# Mutating a nanobody against a ThiS family protein

The target was a ThiS family protein from Planctomycetaceae.

Target sequence: MPIHVELFGIPRQRAGVKELDVTAGDLQSLLLAIGRELPQLLDVCLDHDGRLKSGYLANINGRAFVTAAETPLTDGDNVLILSADAGG

Starting nanobody, numbered sequentially along the chain: EVQLVESGGGVVQPGGSLRLSCAASGFTIGNYWMYWYRQAAGIERELIAAIFDGDGTFYVDSVKGRFTISRDNSENTMYLQMNSLRAEDTGLYYCARSESEDLGRDYIHEVDSWGQGTLVTVSS

A model of the two together, with the target as the first chain:
């Protein structure tokens, strides 16, 4: 099973889609795969090294907001990518 | 000792409104990221709304436009205004506090404190 990714705020607006499925074992691999699938997010909410830019967050399974690249992911996880700013 | 006490749940018809409160003690609510979660029968708890330092907010799609999270730092209380309620909104609603302050990129903001929950029933 892949990782289910939901996009919110600026990530959603720039991507033009609200969700996608990606295969990845950790947060960095997930973000690299998102950047390949949705290159319009590069230099907006993602950098080219598989990291979120300042002002953006990932939430895993509704339980934890994380930024660390090595954060492990398991097949079937839900990851939310969102803007941390007001109005979002 | 950190405590979170939810209130304001009840029975309401579809299309109705409820306002939930989360009274906090043992910490200053404005210094933490705060969350609302809900749990329907047979389903894991799900994050539905968050409020960050500086009053930034986040809502999942299923509640955006219908629910409003807010806080009153003078009362040390967080609120969830729920409008246009649907049967799918039935569940136990929890407020929650993050484990750590809003620090730089390498910190994890897991929930470290939960309330006991307040029940919302939306039935026709």
């Amino acid at each position: 099973m892949p990782i289910h990714v939901e996009l919110f705020g600026i990530p959603r607006q720039r991507a033009g889609v609200k969700e996608l499925d990606v295969t990845a074992g950790d947060l960095q691999s997930l973000l690299l795969a998102i950047g390949r699938e949705l290159p319009q997010l590069l230099d907006v909410c993602l950098d080219h090294d598989g990291r979120l830019k300042s002002g953006y967050l990932a939430n895993i399974n509704g339980r934890a907001f994380v930024t660390a690249a090595e954060t492990p992911l398991t097949d079937g996880d839900n990851v939310l990518i969102l803007s941390a700013d007001a109005g979002g | 000792e950190v405590q979170l006490v939810e209130s304001g749940g009840g029975v309401v018809q579809p299309g109705g409104s409820l306002r939930l409160s989360c009274a906090a003690s043992g910490f200053t609510i404005g210094n933490y990221w705060m969350y609302w979660y809900r749990q329907a029968a047979g389903i894991e708890r799900e994050l539905i709304a968050a409020i960050f330092d500086g009053d930034g907010t986040f809502y999942v799609d299923s509640v955006k436009g219908r629910f409003t999270i807010s806080r009153d730092n003078s009362e040390n209380t967080m609120y969830l205004q729920m409008n246009s309620l649907r049967a799918e909104d039935t569940g136990l609603y929890y407020c929650a506090r993050s484990e750590s302050e809003d620090l730089g990129r390498d910190y994890i903001h897991e929930v470290d404190s939960w309330g006991q929950g307040t029940l919302v029933t939306v039935s026709s």

All structures and outcomes here were computed predictions, not laboratory measurements.

## Round 1: F52Y

F52Y, in the nanobody's CDR2 loop, weakened predicted binding. It added a hydroxyl to an aromatic ring, but neither version could be placed reliably on the target, so contacts offered no explanation. The starting sequence remained the template, the design on which the next mutations were made.

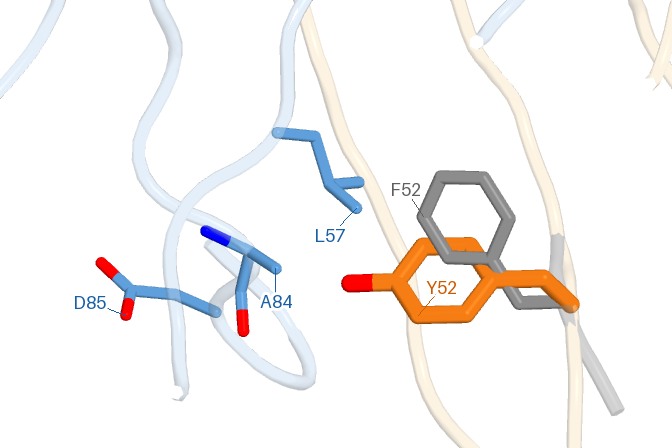
F52Y near target L57, A84 and D85, with the old side chain in gray overlaid on the new pose, the new one in orange and target residues in blue. In every panel, a dashed line is a polar contact in that particular model; the discussion ignores those that don't recur across predictions.

## Round 2: W33F+G56R

With W33F+G56R, predicted binding was weaker. The pair shrank an aromatic side chain in CDR1 and put a long, positive one in CDR2. The binding geometry stayed uncertain, and the two effects could not be separated.

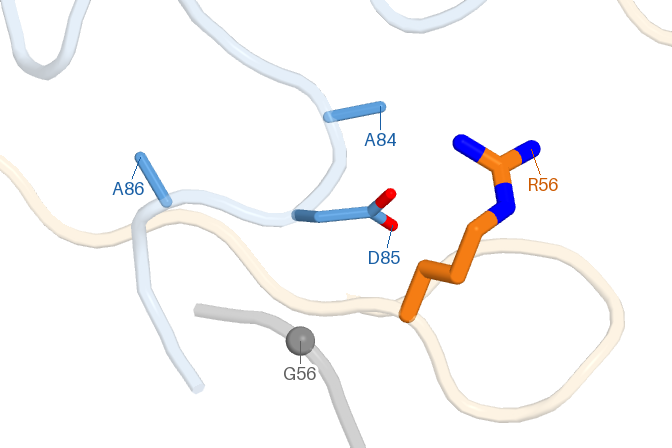
G56R with target A84, D85 and A86.

## Round 3: G56L+F58Y+Y107M

G56L+F58Y+Y107M lowered predicted binding. CDR2 gained a hydrophobic side chain and a hydroxyl, while CDR3 lost an aromatic ring. With no trustworthy model of the complex, the cause remained open.

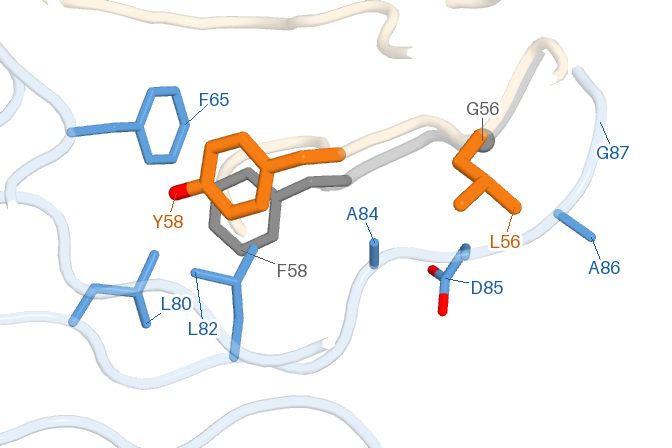
G56L+F58Y among target residues including F65, L80, L82 and D85.

## Round 4: R105D

R105D strengthened predicted binding and became part of the template. After this charge reversal in CDR3, the nanobody took up a well-defined position on the target. D105 itself made no consistent contact there, so any benefit was presumably indirect.

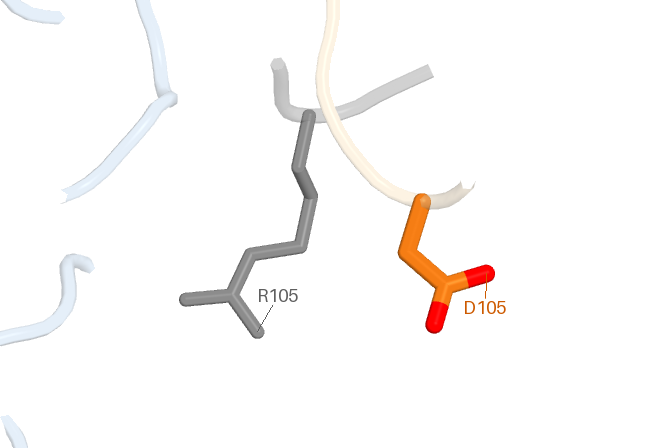
R105D, with the old binder overlaid on the new pose and no target residue near enough to draw.

## Round 5: Y107R

Y107R gave weaker predicted binding. In the template, Y107 of CDR3 lay against target T67 and hydrogen-bonded to it through the backbone; with arginine, the pose became uncertain. Arginine has the same backbone groups, which suggested that the ring helped through packing or by holding the loop in shape.

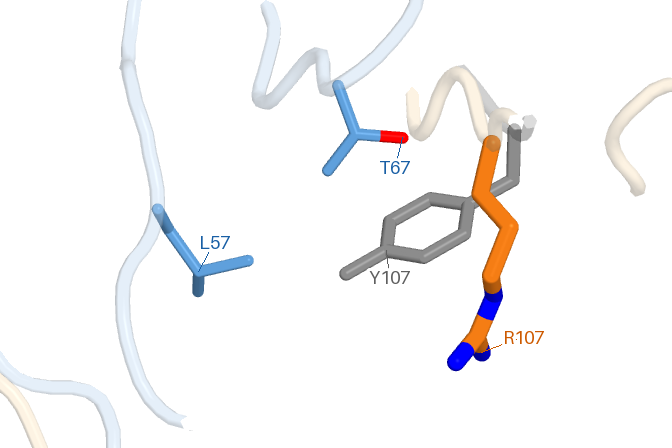
Y107R beside target L57 and T67.

## Round 6: E110R+V111L

For E110R+V111L, predicted binding was much weaker. In CDR3, E110 had rested against target A64, and V111 had shared a backbone hydrogen bond with target R63, both on a target strand. The variant had no dependable pose. Either the reversed charge or the loss of strand-favoring valine may have upset this pairing.

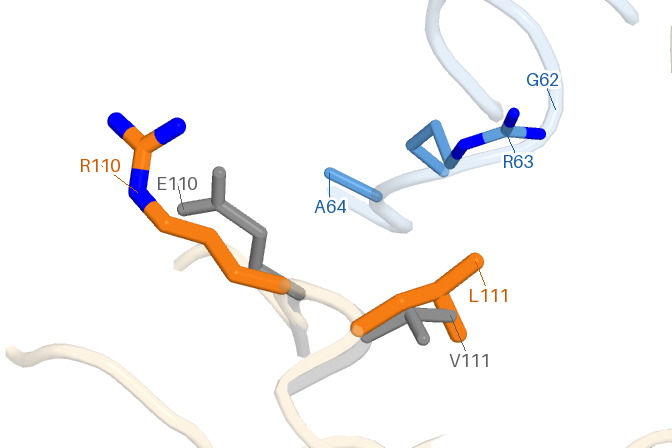
E110R+V111L overlaid on the earlier pose, with target G62, R63 and A64.

## Round 7: D106L+H109Y+V111E

D106L+H109Y+V111E sharply weakened predicted binding. D106 had formed a salt bridge with target R51, hydrogen-bonded to target T67 and packed against target T67 and A68. H109 and V111 had paired with the backbone of target F65 and R63, respectively. The variant could not be placed reliably. Leucine's inability to replace aspartate's polar contacts was one plausible cause, though all three CDR3 mutations could have contributed.

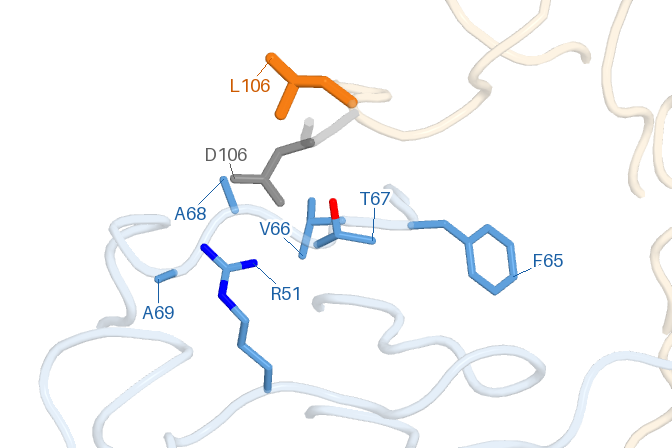
D106L overlaid on the earlier pose, near target residues including R51, T67 and A68.

## Round 8: G56R+D102R

With G56R+D102R, predicted binding was stronger, and both mutations were carried forward. G56 had only grazed target D85, A86 and G87, whereas R56 packed against A84 and D85 in that target loop. R102, in CDR3, had no persistent target contact, nor had D102, and Y107 lost its packing against target T67.

A long, positive side chain plausibly suited the acidic spot around target D85. Still, G56R was not tested alone, and it had also belonged to the unsuccessful pair in round 2.

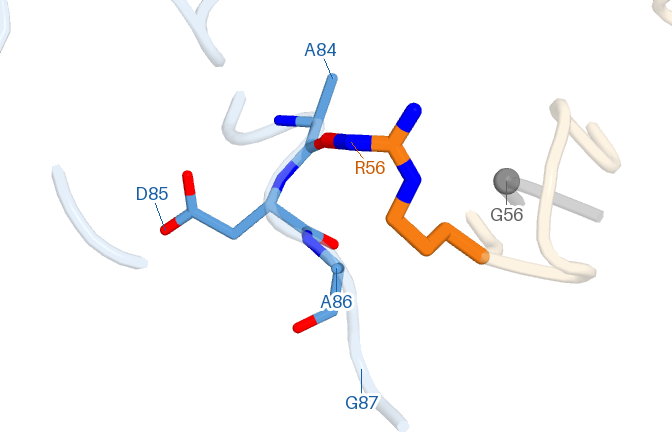
G56R alongside target A84, D85, A86 and G87.

## Round 9: R56H

R56H reduced predicted binding. Histidine kept the contact with target D85 but lost the one with target A84. Because histidine is shorter and mostly neutral, this single mutation suggested that arginine's reach, its charge or both were useful.

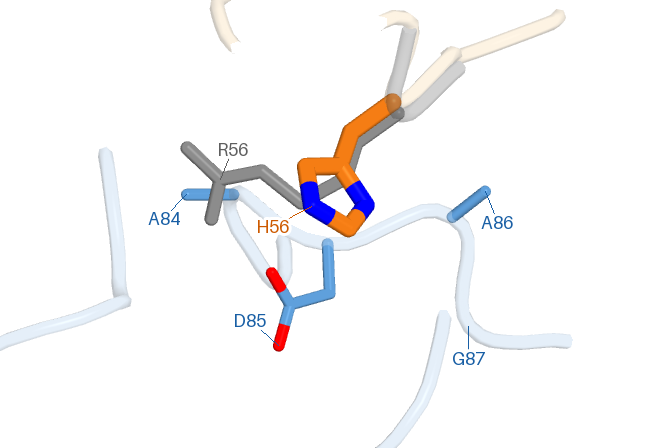
R56H alongside target A84, D85, A86 and G87.

## Round 10: R56K+F58Y

R56K+F58Y made predicted binding far weaker. R56 had contacted target A84 and D85, while F58 had nestled against target F8, L80 and L82, a hydrophobic patch on the strands. No reliable pose remained. Tyrosine may have pushed a polar hydroxyl into that patch, or lysine may have been a poor substitute for arginine despite keeping the charge.

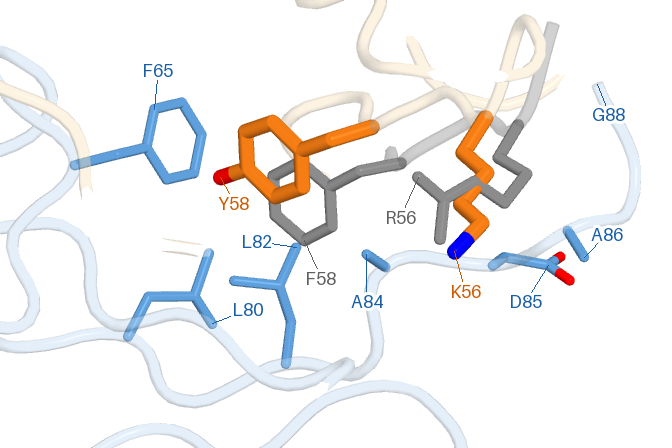
R56K+F58Y with target residues including L80, L82, A84 and D85.

## Round 11: F52Y

F52Y, now made in the current template, greatly weakened predicted binding. F52 had packed against target L57 and F65, and with tyrosine the model no longer settled on a binding position. Burying a hydroxyl without a hydrogen-bond partner is costly, a likely reason why this nonpolar surface favored phenylalanine. The direction matched round 1.

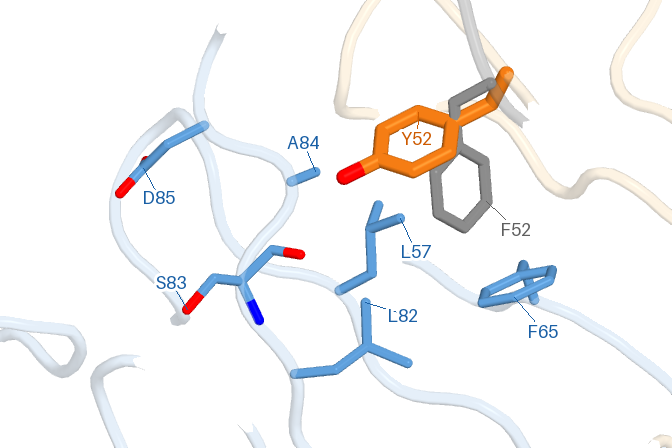
F52Y overlaid on the earlier pose, among target residues including L57, F65 and A84.

## Round 12: E101Q

E101Q gave stronger predicted binding and joined the template. Neither glutamate nor glutamine at this CDR3 position touched the target consistently, so contacts did not explain the gain. Removing a negative charge at nearly constant size may have altered the loop's electrostatics or preferred shape.

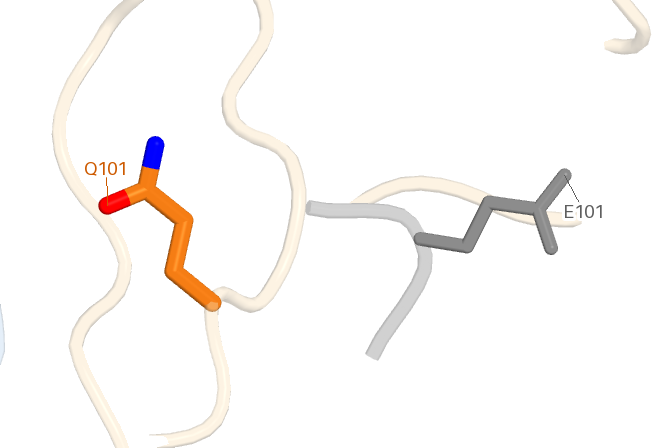
E101Q, with the old binder overlaid on the new pose and no target residue within drawing range.

## Round 13: W33V+H109L

After W33V+H109L, predicted binding fell steeply. W33 had covered target L57 and F65, and H109 had made a backbone hydrogen bond with that same F65. The variant's placement was uncertain. Valine was probably too small to replace tryptophan's broad ring, although H109L may also have disturbed CDR3.

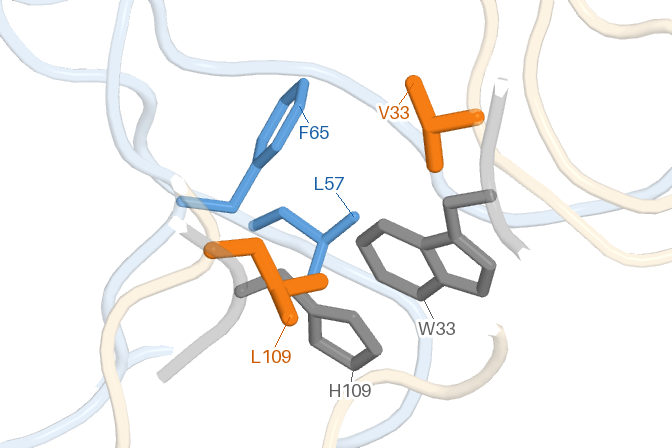
W33V+H109L next to target L57 and F65.

## Round 14: D55N+R56G

D55N+R56G left predicted binding much weaker. D55 had shared a backbone hydrogen bond with target G87, but N55 had no lasting contact, and G56 merely brushed target A84 and D85, where arginine had packed. Backbone hydrogen bonds from nanobody T57 to target D85 and from nanobody R45 to target R63 also disappeared. Together, the mutations appeared to loosen CDR2's hold on the target's C-terminal loop.

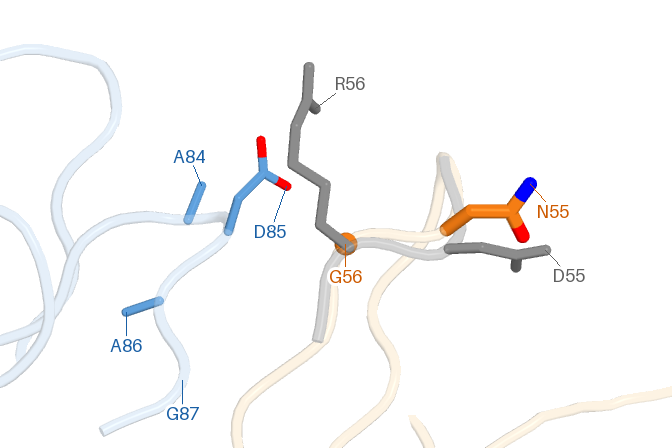
D55N+R56G alongside target A84, D85, A86 and G87.

## Round 15: G54Y+S100A+D105R

G54Y+S100A+D105R increased predicted binding, and this variant became the template. In CDR2, Y54 made glancing contact with target G87, where glycine had made no regular contact. Positions 100 and 105 in CDR3 had no stable target partner before or after. These contacts explained little, and no single mutation could take the credit. D105R undid round 4, showing that aspartate was not required there in this background.

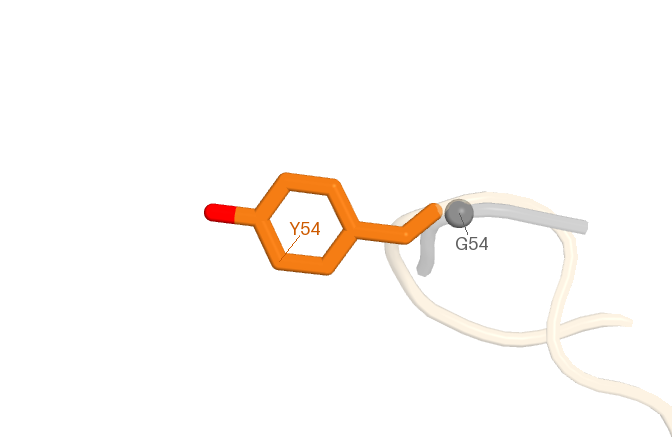
G54Y, with no target residue close enough to be drawn.

## Round 16: H109Y

With H109Y, predicted binding was far weaker. Tyrosine kept the backbone hydrogen bond with target F65 and added packing against it. Elsewhere, however, nanobody R45 lost its hydrogen bond to target R63, Y107 its packing against target T67 (present again in the template), and I108 its packing against target A64. The larger ring may have shifted CDR3, gaining a local contact at the expense of the wider interface.

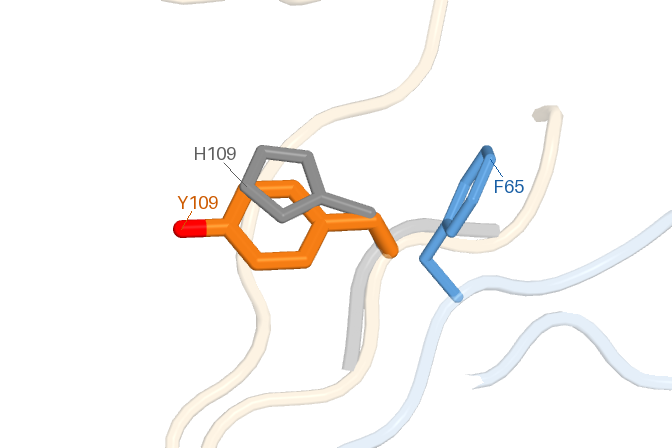
H109Y beside target F65.

## Round 17: Y35I+D106Q

Y35I+D106Q weakened predicted binding substantially. In CDR1, I35 still touched target F65, as tyrosine had. Q106 packed against target A68 and hydrogen-bonded to its backbone, but lacked aspartate's salt bridge with target R51 and its contacts with target T67. Hydrogen bonds from nanobody Y107 to target T67 and from nanobody R45 to target R63 were lost too.

Neutralizing D106 removed a like-charge encounter with target E70, yet its favorable contacts probably mattered more. A contribution from Y35I could not be excluded.

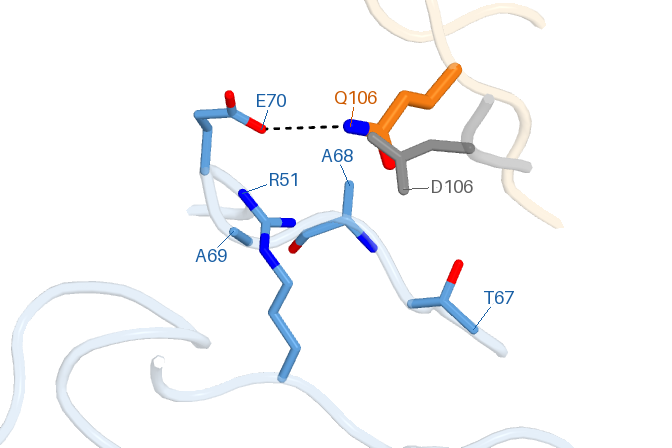
D106Q with target R51, T67, A68, A69 and E70.

## The final design

The best design was the template from round 15, with far stronger predicted binding than the starting nanobody. It carried G54Y+G56R+S100A+E101Q+D102R, with position 105 back at its original arginine.

Final sequence: EVQLVESGGGVVQPGGSLRLSCAASGFTIGNYWMYWYRQAAGIERELIAAIFDYDRTFYVDSVKGRFTISRDNSENTMYLQMNSLRAEDTGLYYCARSEAQRLGRDYIHEVDSWGQGTLVTVSS

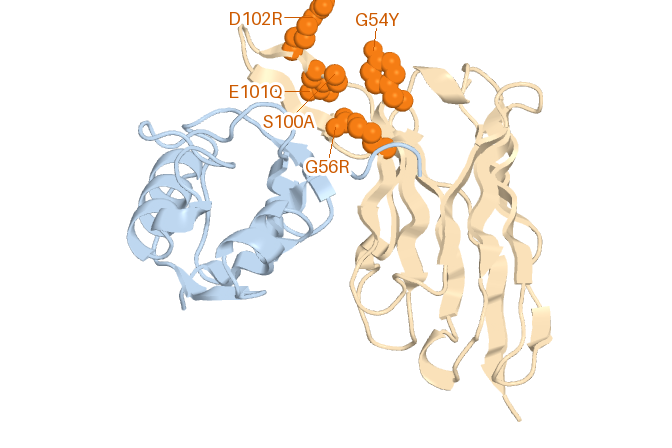
The final complex, with the target in pale blue, the nanobody in pale orange and side chains that differ from the start as orange spheres.

## What this target wants from a binder

The predictions favored aromatic side chains over the target's hydrophobic strands: W33 and F52 on target L57 and F65, Y35 on target F65, and F58 on target F8, L80 and L82. The clearest evidence was for phenylalanine at position 52.

They also favored a CDR3 running along target residues 63 to 67, held by backbone hydrogen bonds from Y107, H109 and V111, with the acidic D106 paired to target R51. In CDR2, a long, positive arginine at position 56 suited target A84 and D85, beside the backbone bond from T57. The framework contributed as well, including salt bridges from D61 to target R12 and from K64 to target D85, though these positions were never varied. Away from direct contact, neutral glutamine was preferred to glutamate at position 101.

Single mutations argued against an added hydroxyl at 52, histidine at 56, arginine at 107 and tyrosine at 109. Combined mutations argued, less specifically, against shrinking W33, adding a hydroxyl to F58, removing the charge of D106, or altering E110 and V111. Overall, the predictions favored keeping the aromatic core and the paired stretch of CDR3 intact while adjusting the residues around them.